Interviewer: The target is the flagella synthesis protein FlgN from Liquorilactobacillus: MQETEFQVQLKKFSRILKREKQFLIKDQAEELLALVAQKEQFVPLLQNYEGEISADTRQLLRQIKVQQVENTLLTQQAIGYQKMLMAAVKANLKNPAGTYSKNAEVFDTQRTAMIDREV

The starting antibody Fv is: VH: EVQLVESGGGLVQPGRSLRLSCTASGFSVSKYWMSWVRQAPGKGLEWVAEIVSILKIVHTEYAESVKGRFTISRDDSKSIVYLQMNSLRTEDTALYYCTRVGFPSDDEPSESSPGMDVWGKGTTVTVSS VL: DIQMTQSPSSVSASVGDRVTITCRASQSVSYLLNWYQQKPGKAPKLLIYAADILQSGVPSRFSGSGSGTDFTLTISSLQPEDFASYFCQQGQSGPRTFGGGTKVEME

Predicted complex (target, then binder):
């Protein structure tokens, strides 16, 4: 993969992270679950890229890491809040564990997808 | 200019109550996570409480040492964050800082950083017989 | 709660020295680790977030590294204004615990 193509993929991932923030703020769990599959498509690209890392690419990676930290903090609060709601008697829905597990998986995917490259 | 100014500290007896205020300027307290951190004389930093807006609902969290006694709240129209401290103990004696947890804006991440990027000067609370 | 163990508790150093401070978490905090500087009589100041990203305006002699449980703050060439206390803080879960601090003093 050429660096220019990698930069295009980083910009796409950044857009996904910005949408993820919006869904976290608006409590849109189903939309967050849909983003899991999209984010997972970037994991191999981020982990396996071995080409040049220019100053522009470092800037994109730094912006992504910053956005990922913010989304991780928002996800931590959202998961904690949903745990509190599910502990209530009326939180016993048919798929509470499935939805809950997918939110936790999104959180783990955020950590797995973060590439710790020199910035 | 982004600034936080704490007030309301003082000398109080154990078992009494005190309310701290944190006045924010240069940003909207409703768009950031706000926290209280305390530092006992000659000691390290201790996270006390946070107030966040997430999932359309305002959330609060507390350190175990203050849970049930302290309440964090905010008044968005006045840009003030409060810490109501009830049933005060001598171990609550500290300098209390108000902090902002930074988040990048949607399109301008350079204005804030994920971390406690703004601190006030602190207000001193002394709990003594 | 996640316990943060910071070492050393103090270090005596001279201008120009390389200073290394470590922070260990009782369980993984991933890269959600911040470093703060506090000068006597002043509020803490954010130096580094996300383990290794320098806050705007922080001199490049400061660097951070690590992930998971083991983290390091390095001052490559100590300057007079760097004599201060340094604290790590995890952001993985509430309570967002701080390390015990490291006081960097003039030898």
């Amino acid at each position: 993969m050429q660096e220019t193509e990698f930069q295009v993929q980083l910009k796409k991932f950044s857009r996904i992270l910005k949408r993820e923030k919006q869904f976290l703020i608006k409590d849109q769990a189903e939309e967050l679950l849909a983003l899991v599959a999209q984010k997972e498509q970037f994991v191999p690209l981020l982990q396996n890229y071995e080409g040049e890392i220019s100053a522009d690419t470092r800037q994109l990676l730094r912006q992504i890491k910053v956005q990922q930290v913010e989304n991780t903090l928002l996800t931590q609060q959202a998961i904690g809040y949903q745990k509190m709601l599910m502990a209530a008697v009326k939180a016993n829905l048919k798929n509470p564990a499935g939805t809950y597990s997918k939110n936790a998986e999104v959180f783990d995917t955020q950590r797995t997808a973060m590439i710790d490259r020199e910035v | 200019e982004v600034q936080l100014v704490e007030s309301g500290g003082g000398l109080v007896q154990p078992g009494r109550s005190l309310r701290l205020s944190c006045t924010a300027s240069g940003f909207s307290v409703s768009k950031y996570w706000m926290s209280w951190v305390r530092q006992a004389p000659g000691k390290g930093l201790e996270w006390v409480a946070e107030i966040v807006s997430i999932l359309k609902i305002v959330h609060t969290e507390y350190a175990e040492s203050v849970k049930g006694r302290f309440t964090i709240s905010r008044d968005d129209s006045k840009s003030i964050v409060y810490l109501q401290m009830n049933s005060l103990r001598t171990e609550d004696t500290a300098l209390y800082y108000c902090t902002r947890v930074g988040f990048p804006s949607d399109d301008e991440p350079s204005e804030s950083s994920p971390g406690m990027d703004v601190w006030g000067k602190g207000t001193t609370v002394t709990v003594s017989s | 709660d996640i316990q943060m163990t910071q070492s050393p508790s103090s270090v005596s150093a001279s201008v120009g020295d390389r200073v290394t401070i470590t922070c260990r978490a009782s369980q993984s905090v991933s890269y959600l680790l911040n470093w703060y500087q506090q000068k006597p009589g002043k509020a803490p100041k954010l130096l580094i977030y996300a383990a290794d990203i320098l806050q705007s305006g922080v001199p490049s002699r400061f660097s951070g590294s690590g992930s998971g449980t083991d983290f390091t703050l390095t001052i490559s060439s100590l300057q007079p204004e760097d004599f201060a206390s340094y604290f790590c803080q995890q952001g993985q879960s509430g309570p967002r615990t701080f390390g015990g601090g490291t006081k960097v003093e003039m030898e």

Designer: All structures and binding effects here are predictions, not measurements, and may be mistaken.

Interviewer: Numbering each chain sequentially, how does VH L55G + VL G94Y fare?

Designer: It is superior by the score and becomes the baseline. VH position 55 gives up packing against target Asp27 and Ala78, while neighbouring VH Ile54 gains target Ile25. VL Tyr94 packs against and hydrogen-bonds to target Gln77, where glycine had no steady contact. Either mutation could be responsible.

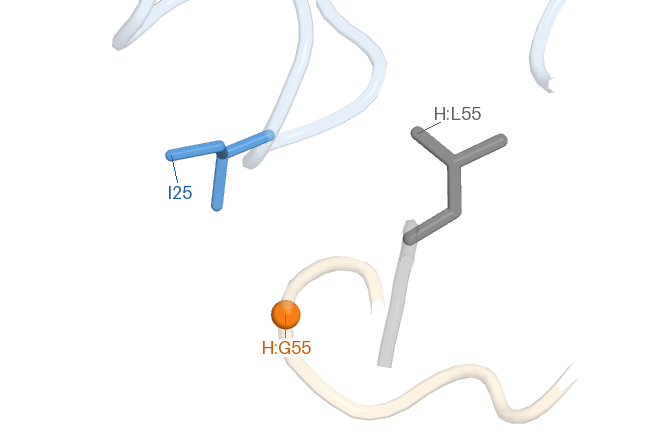
VH L55G near target Ile25, with the old binder overlaid on the new pose, the old residue gray, the new orange and the target blue. Here and below, any dashes link polar atoms that lie close in one sampled model; a bond that most other predictions lack is treated as absent in the text.

Interviewer: What about VH W33M + VH H59L?

Designer: That is far inferior by the score, with no reliable placement on the target. VH Trp33 lay against target Leu73, Leu74 and Gln77, while VH His59 hydrogen-bonded to Gln77. Losing the broad ring, the polar bond or both may explain it.

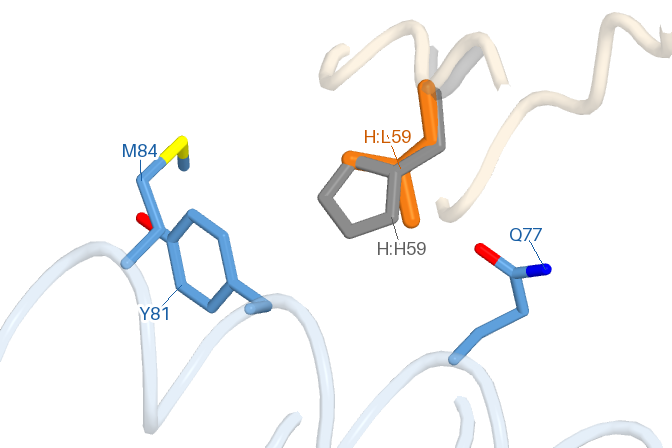
VH H59L laid onto the baseline pose, with target Gln77, Tyr81 and Met84.

Interviewer: And VL D52L + VL R96Q?

Designer: By the score it is far inferior, and its pose is uncertain. VL Asp52 formed a salt bridge with target Lys65, which leucine cannot do. VL Arg96 hydrogen-bonded to target Gln76, which the shorter glutamine may not reach.

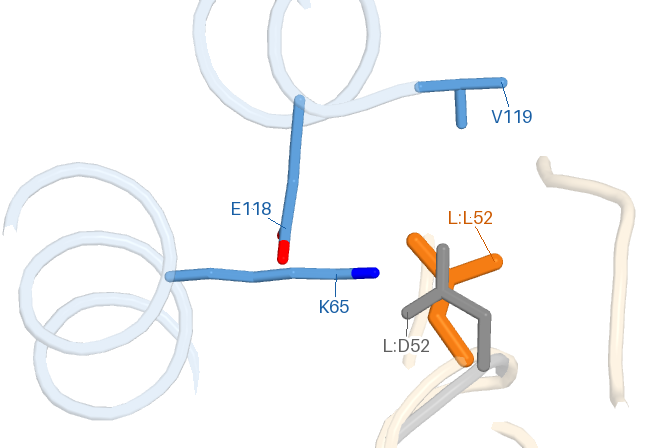
VL D52L laid onto the baseline pose, with target Lys65, Glu118 and Val119.

Interviewer: What happens with VH F103M + VL A50D?

Designer: The pair is far inferior by the score and yields no dependable pose. VH Phe103 rested on target Glu70, Leu73 and Leu74, a patch flexible methionine may cover less well. VL Ala50 bonded to target Lys65 through its backbone, and aspartate there might repel nearby VL Asp52.

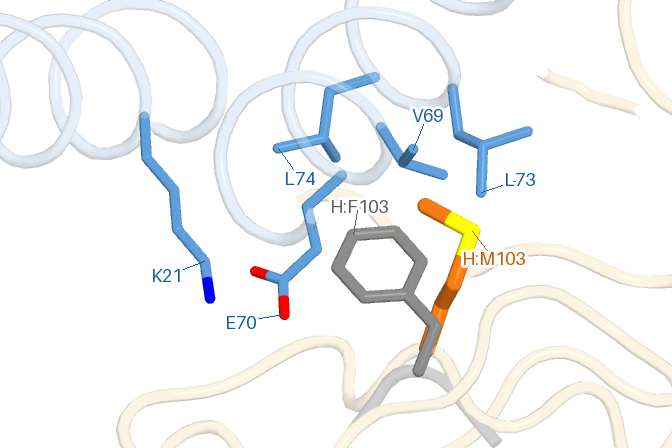
VH F103M laid onto the baseline pose, with target Lys21, Val69, Glu70, Leu73 and Leu74.

Interviewer: How does VH H59L + VH E108W compare?

Designer: Far inferior by the score. The antibody docks differently, with VH Leu59 against target Leu61 and Lys65, whereas histidine met Gln77 and Tyr81. VH position 108 has no steady contact before or after. Suspicion falls on H59L, shared with an earlier trial, though neither isolates it.

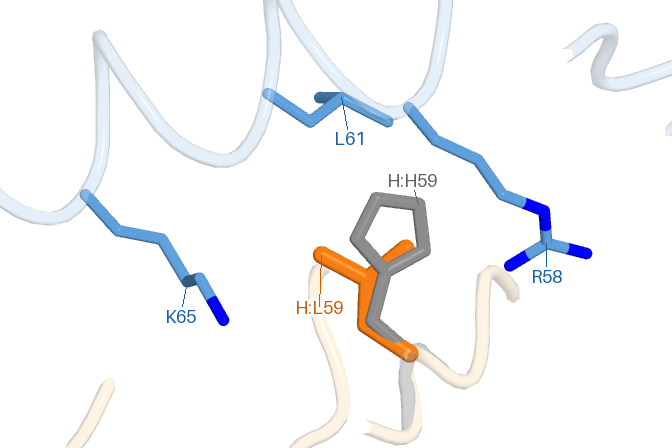
VH H59L with target Arg58, Leu61 and Lys65, the old binder overlaid on the new pose.

Interviewer: What does VH W33F + VL Y31M do?

Designer: It is superior by the score, so both mutations carry forward. VH Phe33 keeps tryptophan's contacts with target Leu73, Leu74 and Gln77, suggesting a smaller ring suffices. VL Met31 retains target Lys65 and trades Val69 for Ile115 and Asp116. VL Tyr94 also gains packing against target Gln76.

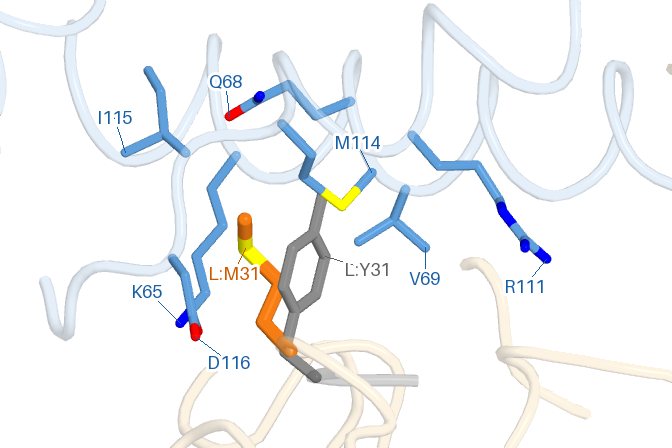
VL Y31M among target residues including Lys65, Val69, Ile115 and Asp116.

Interviewer: And VH P114M + VL G91Q?

Designer: This variant is inferior by the score. VH Met114 adds target Glu70 and Leu73 to proline's Val66 and Val69. VL Gln91 keeps the backbone bond to target Gln76 and also reaches Leu73. However, contacts elsewhere disappear, including VH Pro104's backbone bond to target Lys21, so the added bulk may displace neighbours.

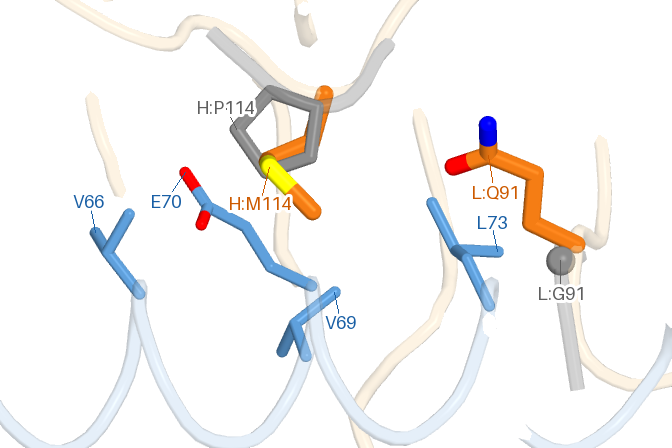
VH P114M + VL G91Q with target Val66, Val69, Glu70 and Leu73.

Interviewer: Where does VL M31A + VL L32W land?

Designer: It is far inferior by the score, and no trustworthy pose emerges. Alanine removes most of the side chain that met target Lys65, Ile115 and Asp116. VL Leu32 nestled against target Val69, Thr72, Leu73 and Met114, where tryptophan may be too large.

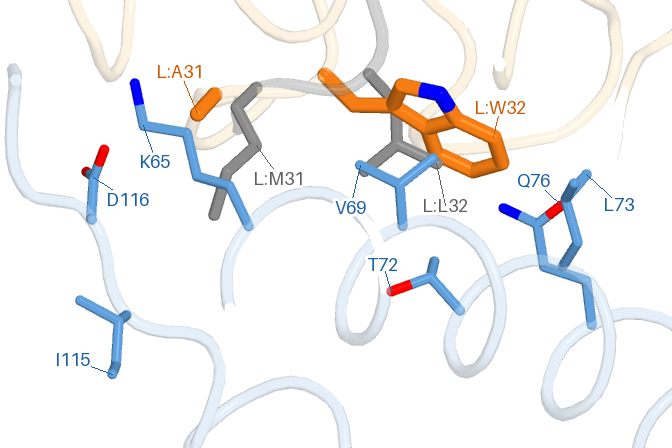
VL M31A + VL L32W among target residues including Lys65, Val69, Thr72 and Leu73.

Interviewer: What about VH F103K + VH S112H?

Designer: By the score, far inferior, with the docking unresolved. Lysine brings charge to where VH Phe103 covered target Leu73 and Leu74, probably a cost even with Glu70 nearby. Histidine may also disrupt the hydrogen bond from the small VH Ser112 to target Glu70.

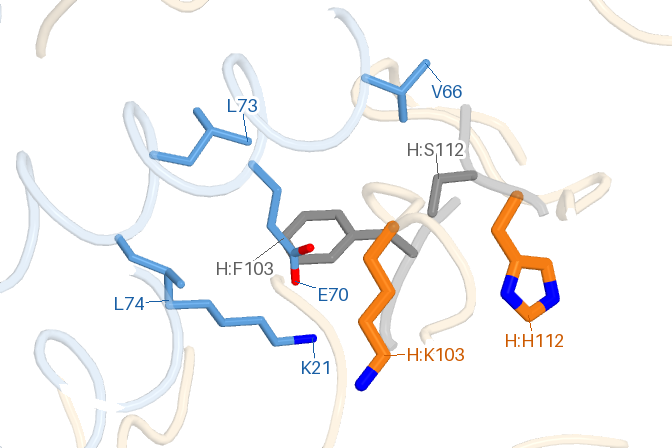
VH F103K + VH S112H with target Lys21, Val66, Glu70, Leu73 and Leu74.

Interviewer: How does VH D107K + VL L32E do?

Designer: It comes out far inferior by the score. VH Lys107 makes a backbone bond to target Lys21, where aspartate only grazed Gln22 and Ile25. VL Glu32 hydrogen-bonds to target Thr72 but loses Leu73 and Met114. The pose shifts, and VL Ala50 loses its bond to target Lys65. Burying a charge on this largely hydrophobic patch may outweigh the new bonds.

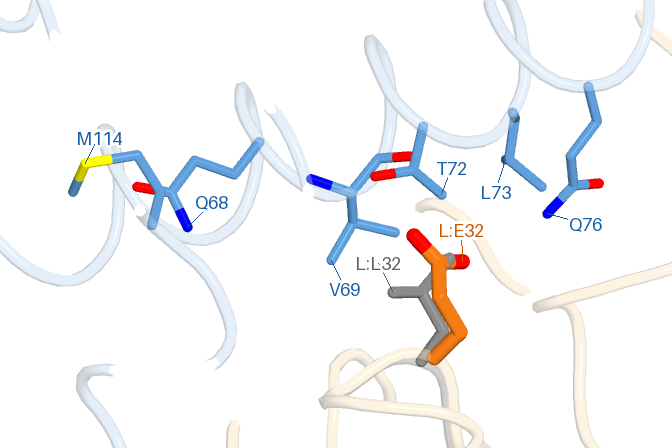
VL L32E among target residues including Val69, Thr72, Leu73 and Met114.

Interviewer: And VH S105P + VL L32I?

Designer: That is inferior by the score. VH Pro105 packs against target Ile25, which serine only brushed, and makes a backbone bond to Lys21. But VL Ile32 loses target Leu73 and Met114, and VH Ser112 loses its bond to target Glu70. Isoleucine's branching may fit less well, or proline may reshape the loop.

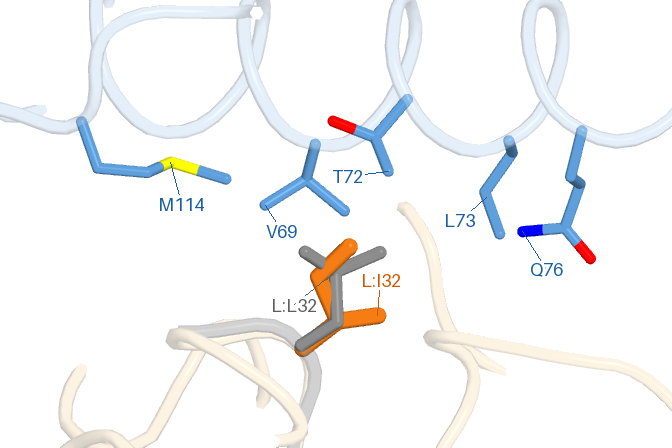
VL L32I with target Val69, Thr72, Leu73, Gln76 and Met114.

Interviewer: What comes of VL D52S + VL S93N?

Designer: The result is inferior by the score. VL Ser52 removes a like charge near target Glu118 but reduces the Lys65 salt bridge to a hydrogen bond, possibly a poor trade. VL position 93 remains marginal. Packing also rearranges, with VH Phe33 losing target Leu74 and VH Phe103 losing target Leu73.

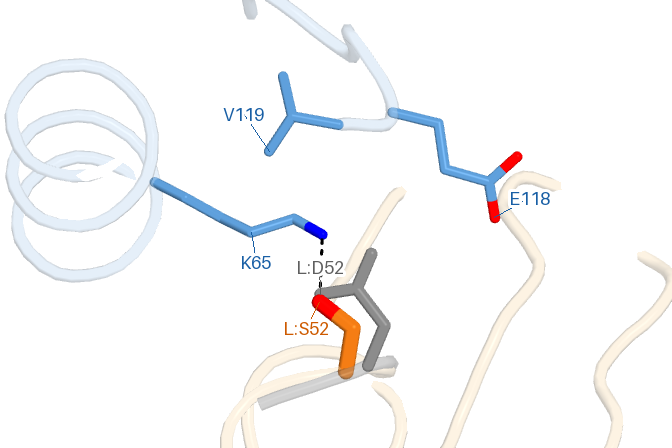
VL D52S with target Lys65, Glu118 and Val119.

Interviewer: How about VH S105I + VL M31V?

Designer: It is superior by the score and becomes the baseline. VH Ile105 packs against target Ile25 and Leu74, hydrophobic residues that serine scarcely reached. VL Val31 keeps target Lys65 and Asp116 but drops Ile115. The new packing plausibly outweighs the losses, which include VH His59's bond to target Gln77, though neither mutation is tested alone.

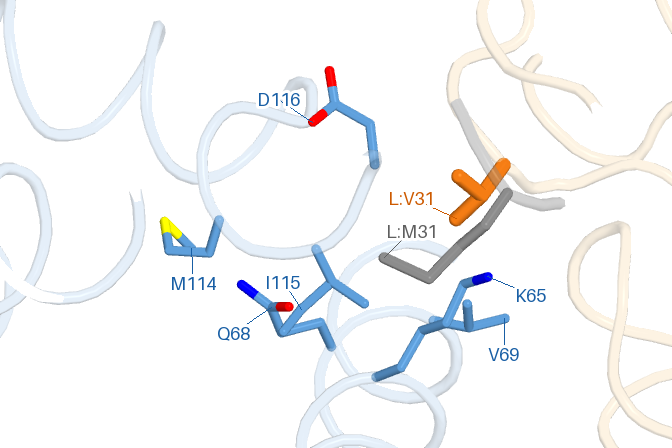
VL M31V among target residues including Lys65, Ile115 and Asp116.

Interviewer: And VH P114A + VL Y94F?

Designer: By the score it is inferior. VH Ala114 keeps target Val69 but loses Val66. VL Phe94 still lies against target Gln76 but lacks the hydroxyl to bond with Gln77. VH Glu50 and His59 gain bonds to that glutamine, apparently without compensating.

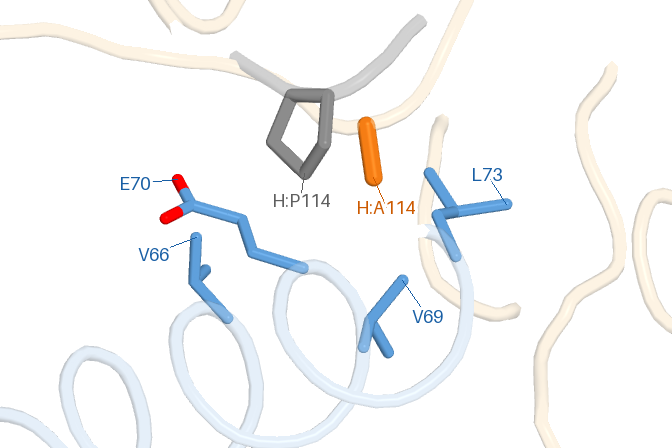
VH P114A with target Val66, Val69, Glu70 and Leu73.

Interviewer: Which design ranks highest overall?

Designer: The one carrying VH W33F + VH L55G + VH S105I + VL Y31V + VL G94Y, far superior to the start by the score and with a confidently predicted interface: VH: EVQLVESGGGLVQPGRSLRLSCTASGFSVSKYFMSWVRQAPGKGLEWVAEIVSIGKIVHTEYAESVKGRFTISRDDSKSIVYLQMNSLRTEDTALYYCTRVGFPIDDEPSESSPGMDVWGKGTTVTVSS VL: DIQMTQSPSSVSASVGDRVTITCRASQSVSVLLNWYQQKPGKAPKLLIYAADILQSGVPSRFSGSGSGTDFTLTISSLQPEDFASYFCQQGQSYPRTFGGGTKVEME

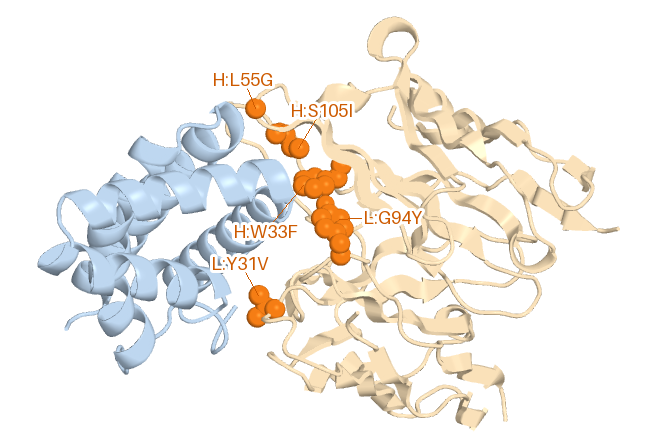
The final complex, with the target pale blue, the binder pale orange and side chains differing from the start as orange spheres.

Interviewer: What does this target want from a binder?

Designer: The predictions favor hydrophobic cover for its helices: aromatic VH Phe33 and Phe103 over target Leu73 and Leu74, VH Ile105 against target Ile25 and Leu74, and VL Leu32 and compact VH Pro114 around target Val69.

They also favor matched polar partners: acidic VL Asp52 for target Lys65, hydroxyl-bearing VL Tyr94 and VH Ser112 for target Gln77 and Glu70 respectively, and VL Arg96 plus the backbone of VL Gly91 and Gln92 for target Gln76.

Because the mutations come in pairs, single-position lessons remain inferences. The predictions argue against charge at VL 32 or VH 103, leucine at VH 59, loss of the aromatic rings, and extra bulk at VL 32, VL 91 or VH 114, even where it adds local contacts.